Nanobody design against a COPA/B TPR domain-containing protein

The target was a COPA/B TPR domain-containing protein from Bilateria.

Target sequence: MVRNAKLVGQSIIAYLQKKGYPEVALHFVKDEKTRFSLALECGNIEIALEAAKALDDKNCWEKLGEVALLQGNHQIVEMCYQRTKNFDRLSFLYLITGNLEKLRKMMKIAEIRKDMSGHYQNALYLGDVAERVRILKNCGQSE

Starting nanobody, numbered sequentially along the chain: EVQLVESGGGLVQAGGSLRLSCVASGITINSDLMAWYRQPPGNERDWVATILDGITYEADSVKGRFTVSRDNAKNTLYLQMNSLEPEDTATYYCWDYDDLIWGQGTLVTVSS

Computed backbone of the complex, before any changes:
């Protein structure tokens, strides 16, 4: 059994990938960036999420979100939009999943941040006519 | 009945640090959205920082200096304030979105 850690570890990863066992190859990966990419390749979204958290890189979160969306894993999609602060898509996710409680919280955050267009968009998604009127009056478009 | 009690305020020199605590009582906190606001003497209440689902948001005036966090096991919201400046002098309030309640406030005074 060879324990030349640097070369043997990399060779095992390449060998297992070539043989179609990327899930097994994940056990030998120590570099989080490589681990993230390999986990995405084999569709192991849970390991990809762990690696994304460790890296905390916007590009990783965006790519994970794309894969999670294709898989229908709305919980991981939510996490990715939260971490990238993609408020428009996050609010839309809450709309299509029927999470009205979170949608109201997104509207409140938009109000707090003085993001007027986001505030109006969330009010539109919620069907909150009174709030949409209030927002427009602040823009001088009342009647 | 849910109550919010702030503590940790006081007098501190410019450049110093202070950590505010907001302890929620009454029931176990399940609120996802909590915030810190402050009211400078003679002025209106201004937003400071918000936490929602572990994601933090800070006002531009405190970004990089203040950090909001929470400890769900202790039902406590924190505000770590570093590099304090005299304009940070205010009464600091904790706010809970789900219960729509404010704390009583804790006074922070930053001297030159």
């Amino acid at each position: 059994m060879v324990r030349n850690a640097k070369l043997v570890g990399q060779s095992i990863i390449a060998y297992l990938q070539k043989k179609g066992y990327p899930e097994v190859a994940l056990h030998f990966v120590k570099d989080e960036k490589t681990r993230f990419s390999l986990a995405l390749e084999c569709g192991n979204i849970e390991i990809a999420l762990e690696a994304a958290k460790a890296l905390d890189d916007k590009n990783c979160w965006e790519k994970l979100g794309e894969v999670a969306l294709l898989q229908g894993n709305h919980q991981i999609v939510e996490m990715c939009y939260q971490r990238t602060k993609n408020f428009d898509r996050l609010s839309f996710l809450y709309l299509i999943t029927g999470n009205l409680e979170k949608l109201r919280k997104m509207m409140k955050i938009a109000e707090i941040r003085k993001d007027m267009s986001g505030h109006y968009q969330n009010a539109l998604y919620l069907g909150d006519v009174a709030e949409r009127v209030r927002i427009l009056k602040n823009c001088g478009q009342s009647e | 009945e849910v109550q919010l009690v702030e503590s940790g305020g006081g007098l501190v020199q410019a450049g110093g640090s202070l950590r505010l605590s907001c302890v929620a009582s009454g029931i176990t906190i399940n609120s996802d959205l909590m915030a810190w606001y402050r009211q400078p003497p003679g002025n209106e209440r201004d937003w400071v920082a918000t936490i929602l689902d572990g994601i933090t948001y800070e006002a531009d005036s405190v970004k990089g200096r203040f950090t909001v966090s929470r400890d769900n096991a202790k039902n406590t919201l924190y505000l770590q304030m570093n590099s304090l400046e005299p304009e940070d002098t205010a009464t600091y309030y904790c706010w809970d979105y789900d219960d729509l309640i404010w704390g009583q406030g804790t006074l922070v005074t930053v001297s030159s």

All structures and binding outcomes described here were computed, and none has experimental support.

(1) The binder mutation G54→L, in CDR2, gave a predicted gain and became the running best. Glycine had made no stable contact, whereas leucine lay against target M79, Q82 and R83 and formed a backbone hydrogen bond to Q82. The added side chain probably covered unused helix surface. Elsewhere, binder S31 gained a backbone hydrogen bond to target K105, while binder D32 lost its salt bridge to that lysine.

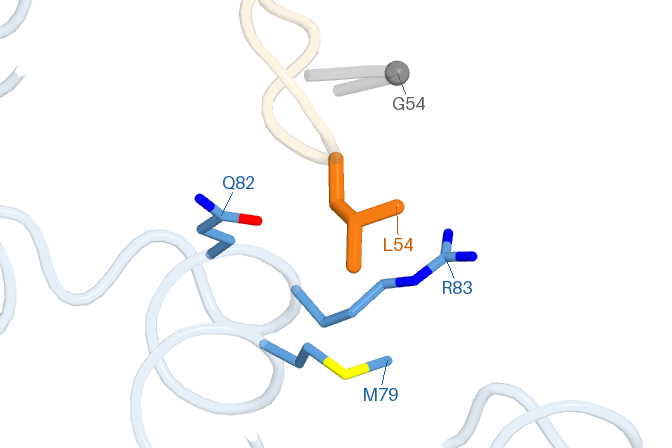
Binder G54→L beside target M79, Q82 and R83, with the old side chain gray, the new one orange and target residues blue. The close-ups each come from a single predicted structure, whose polar contacts are dashed; the discussion ignores those that don't recur across predictions.

(2) With D98→Y in the binder's CDR3, predicted affinity fell sharply below the running best. Aspartate had formed a salt bridge with target K105, and the uncharged tyrosine found no lasting partner. Binder D32 regained its own bridge to that lysine, which apparently could not compensate.

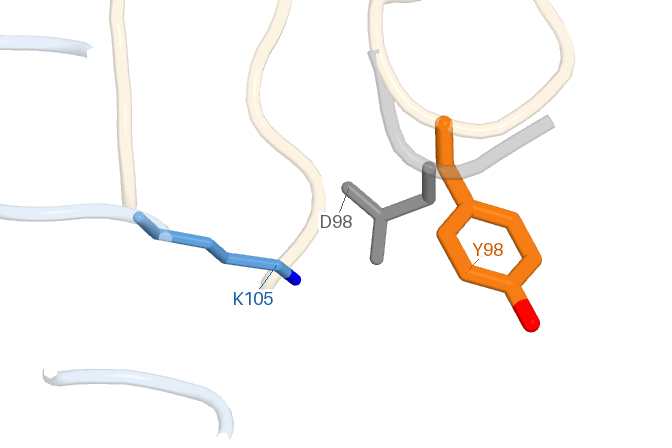
Binder D98→Y beside target K105.

(3) L33→H/L54→R, in CDR1 and CDR2, was computed to be strongly unfavorable. Binder L33 had rested on target K105, K108 and I109, and binder L54 on target M79, Q82 and R83. The variant could not be placed reliably on the target. Histidine may have weakened nonpolar packing, and arginine may have been repelled by target R83, but the trial did not separate these effects.

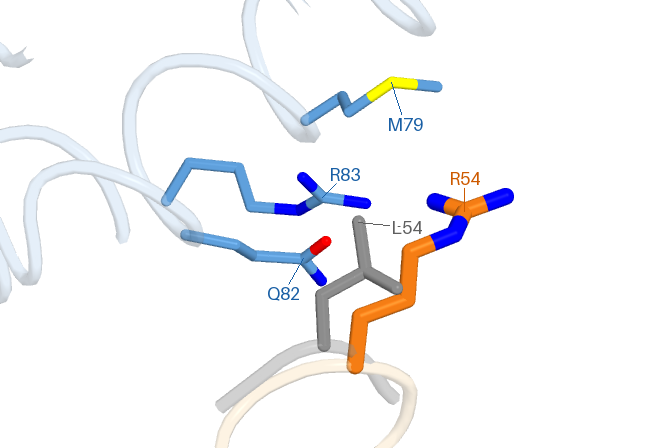
Binder L54→R with target M79, Q82 and R83.

(4) L33→Q alone produced a large predicted loss. Glutamine only grazed target K105, K108 and I109, against which leucine had packed. Although lysines end in a charge, their hydrocarbon stems can form a nonpolar patch with a neighboring isoleucine, and this probably suited leucine better than an amide.

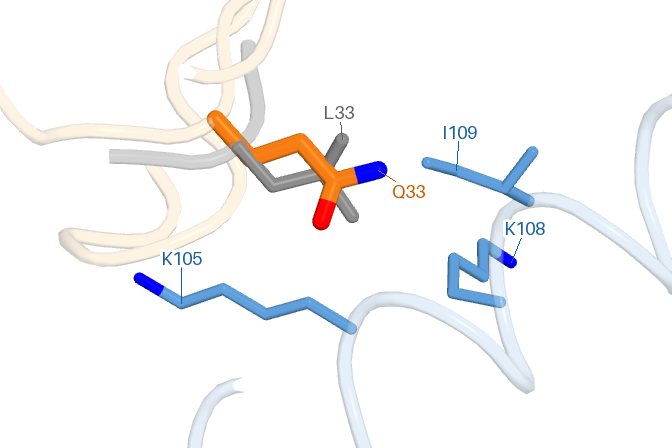
Binder L33→Q with target K105, K108 and I109.

(5) Predicted binding was much weaker with D53→N in CDR2. The binder's aspartate had formed a salt bridge with target K102 and a hydrogen bond to Q82, despite lying near the negatively charged target E78. Asparagine held no consistent contact, and binder L54 lost its packing against target R83. Because the two side chains are similar in size, the charge was probably what mattered.

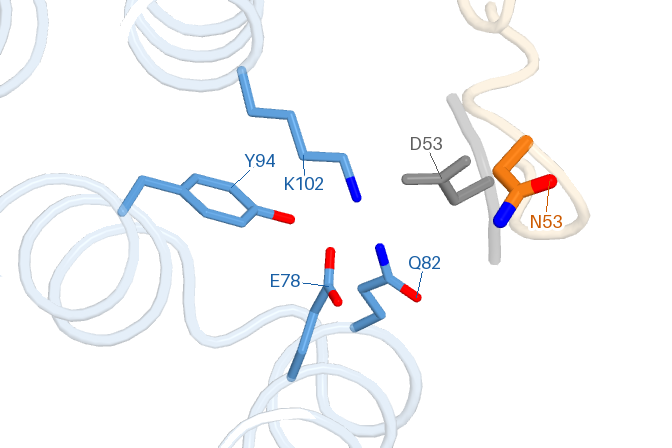
Binder D53→N among target E78, Q82, Y94 and K102.

(6) The CDR2 pair L52→F/I55→M left predicted affinity about the same, and the running best was retained. Phenylalanine kept leucine's contacts with target K105 and I109 and also reached Y94, K102 and M106. Methionine stayed against target Q82 and F87 but exchanged L90 for K85. The broader packing may have been offset by losses elsewhere, including the backbone hydrogen bond from binder S31 to target K105.

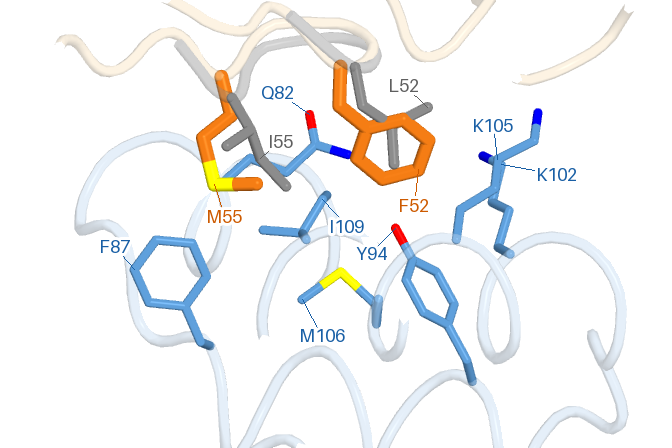
Binder L52→F/I55→M with target Q82, F87, Y94, K102, K105, M106 and I109.

(7) L33→E/D53→Y decreased predicted affinity steeply. No dependable binding arrangement emerged, so only the earlier contacts offered an explanation. Glutamate put a charge where leucine had covered target K105, K108 and I109, while tyrosine removed the charge that had paired with target K102. Either mutation could have been responsible.

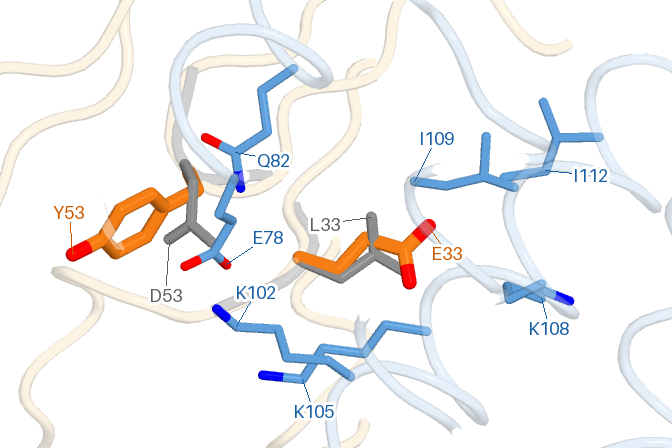
Binder L33→E/D53→Y, overlaid on the earlier design's pose, with target E78, Q82, K102, K105, K108, I109 and I112.

(8) L52→R/D53→Q was computed to be highly unfavorable. The position of this variant on the target was also uncertain. Arginine plausibly brought a positive charge too near target K105, where leucine had packed, and glutamine could not reproduce the salt bridge to target K102. The running best still carried only G54→L.

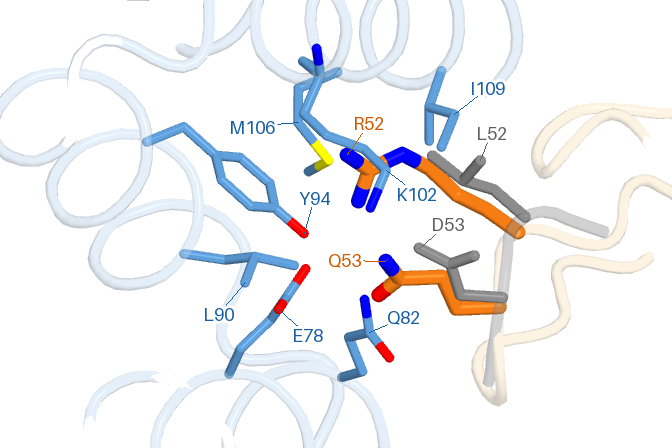
Binder L52→R/D53→Q, overlaid on the earlier design's pose, with target E78, Q82, L90, Y94, K102, M106 and I109.

(9) L54→W/Y97→F, in CDR2 and CDR3, was computed to be roughly neutral and was not kept. Tryptophan reproduced leucine's contacts with target M79, Q82 and R83, including the backbone hydrogen bond. Phenylalanine retained tyrosine's packing against target K108 and added K105. Unless opposing effects cancelled, binder position 54 had room for a larger hydrophobic group, and position 97 did not need its hydroxyl.

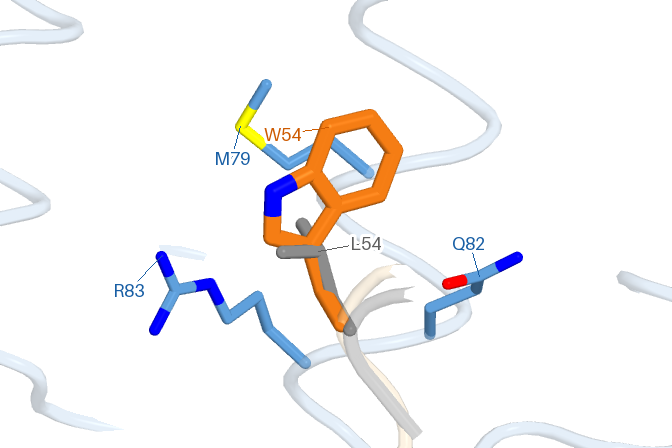
Binder L54→W beside target M79, Q82 and R83.

(10) Predicted affinity rose with S31→N/Y57→F, in CDR1 and CDR2, and both mutations joined the running best. Asparagine preserved serine's backbone hydrogen bond to target K105. Tyrosine had leaned only on target R113, whereas phenylalanine also reached I109 and I112, and binder D53 gained packing against target Q82. A ring without a hydroxyl may have settled more easily on the isoleucines, although neither mutation was tested alone.

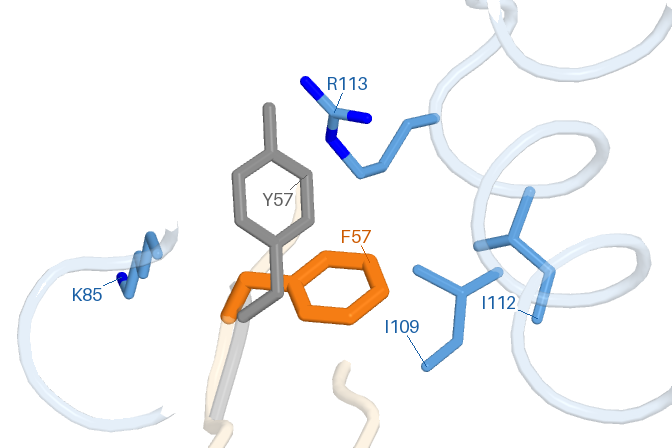
Binder Y57→F with target K85, I109, I112 and R113.

(11) L52→S/F57→H gave a large predicted loss relative to the new running best. The small, polar serine scarcely reached target K105 and I109. Histidine met target F87 and R113 but gave up I109 and I112. The binder shifted, and its D53 left target Q82 and gained a salt bridge to K105. Reduced nonpolar packing around target I109 may have allowed this movement.

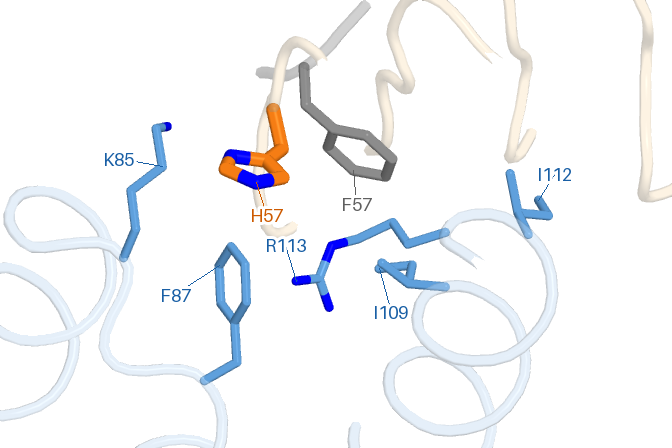
Binder F57→H with target K85, F87, I109, I112 and R113.

(12) Predicted binding was weaker with D53→S/F57→N. Serine lacked the salt bridge to target K102 and only brushed Q82, while asparagine kept target R113 but lost I109 and I112. Binder L54 also lost its backbone hydrogen bond to target Q82. A new contact between binder T50 and target I112 seemed insufficient to replace the missing charged and nonpolar interactions.

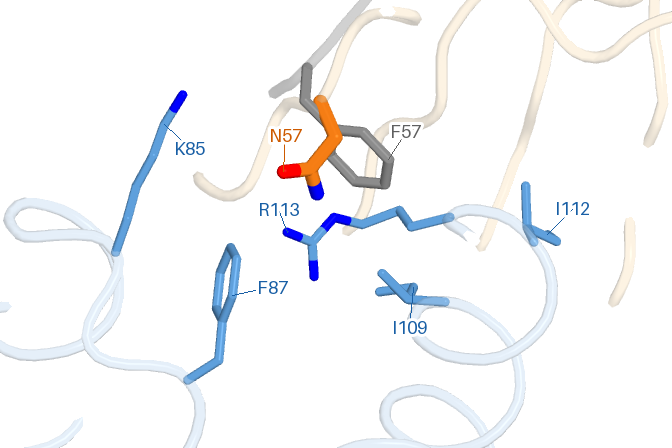
Binder F57→N with target K85, F87, I109, I112 and R113.

(13) With L33→F/I55→V, predicted affinity fell markedly. Phenylalanine still lay on target K105, K108 and I109, and the shorter valine kept target Q82 and F87 but no longer reached L90. Backbone hydrogen bonds were lost between binder N31 and target K105, and between binder L54 and target Q82. The altered side-chain sizes may have displaced the loops, though the contacts only partly explained so large a decrease.

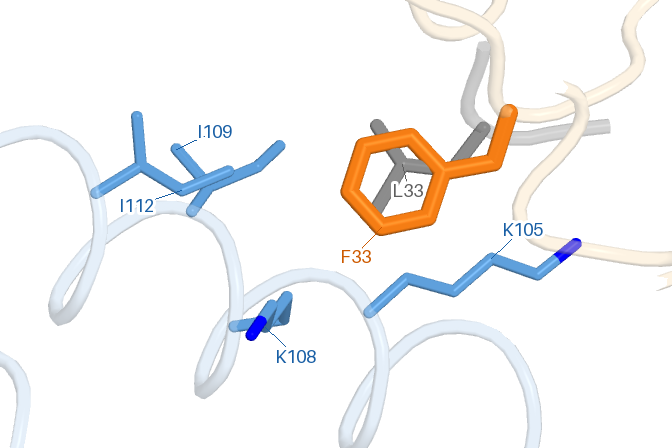
Binder L33→F beside target K105, K108, I109 and I112.

(14) I55→L/F57→V was computed to be favorable, and both mutations were carried forward. Leucine kept target Q82 and F87, released L90 and gained K85 and M106. Valine kept target R113 and traded I109 and I112 for F87. Binder framework residue W47 also reached target R113, and binder L52 reached target K102. The pair may have improved the overall fit of CDR2. Histidine had touched the same residues as valine in trial 11, so those contacts alone did not ensure a predicted gain.

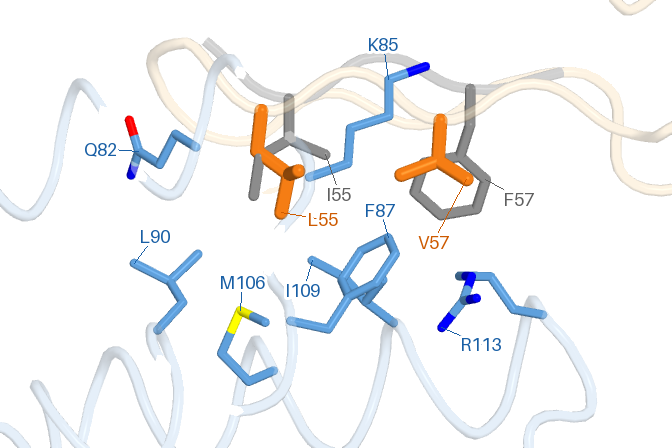
Binder I55→L/F57→V with target Q82, K85, F87, L90, M106, I109 and R113.

(15) The CDR1 pair D32→W/L33→I decreased predicted affinity and was not adopted. Tryptophan, like aspartate before it, made only marginal contact with target K105. Isoleucine kept that lysine but lost target K108 and I109. Binder W47, W95 and Y97 also lost packing against target R113, K108 and K105, respectively. Isoleucine's branch close to the backbone may have fitted poorly, although an effect of the tryptophan could not be excluded.

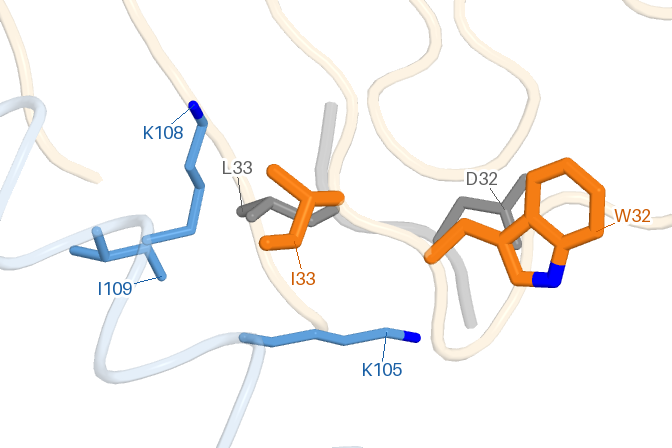
Binder D32→W/L33→I with target K105, K108 and I109.

The best design overall came from trial 14 and carried S31→N/G54→L/I55→L/Y57→V relative to the start. Its predicted binding was much stronger than that of the starting nanobody, and its interface was modelled with confidence.

Final sequence: EVQLVESGGGLVQAGGSLRLSCVASGITINNDLMAWYRQPPGNERDWVATILDLLTVEADSVKGRFTVSRDNAKNTLYLQMNSLEPEDTATYYCWDYDDLIWGQGTLVTVSS

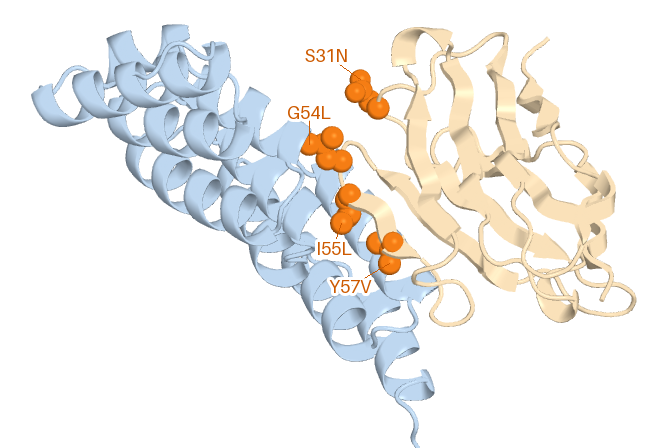
The final complex, with the target pale blue, the binder pale orange and side chains that differ from the start as orange spheres.

The predictions favored a binder that laid hydrophobic side chains along the target's helices and paired acidic residues with its lysines. Binder D53 bridged to target K102 and binder D98 to target K105, and a neutral replacement at either position alone caused a large predicted loss. Leucine was preferred at binder position 33, against target K105, K108 and I109. Every variant altered there had weaker predicted binding, although only glutamine was tested alone. Nearby, the binder's aromatic W95 and Y97 covered target K108.

CDR2 carried much of the remaining interface. The predictions favored a substantial hydrophobic residue at binder position 54, over target M79, Q82 and R83. They also favored leucine at binder position 52, beside target I109, and leucine with valine at binder positions 55 and 57, around target F87, though this evidence came from paired mutations. Variants with aromatic rings at binder position 52 or 54 brought no further predicted gain. The changes to avoid were removing either bridging aspartate, reshaping binder L33, and placing polar or charged side chains at binder positions 33, 52, 54 or 57.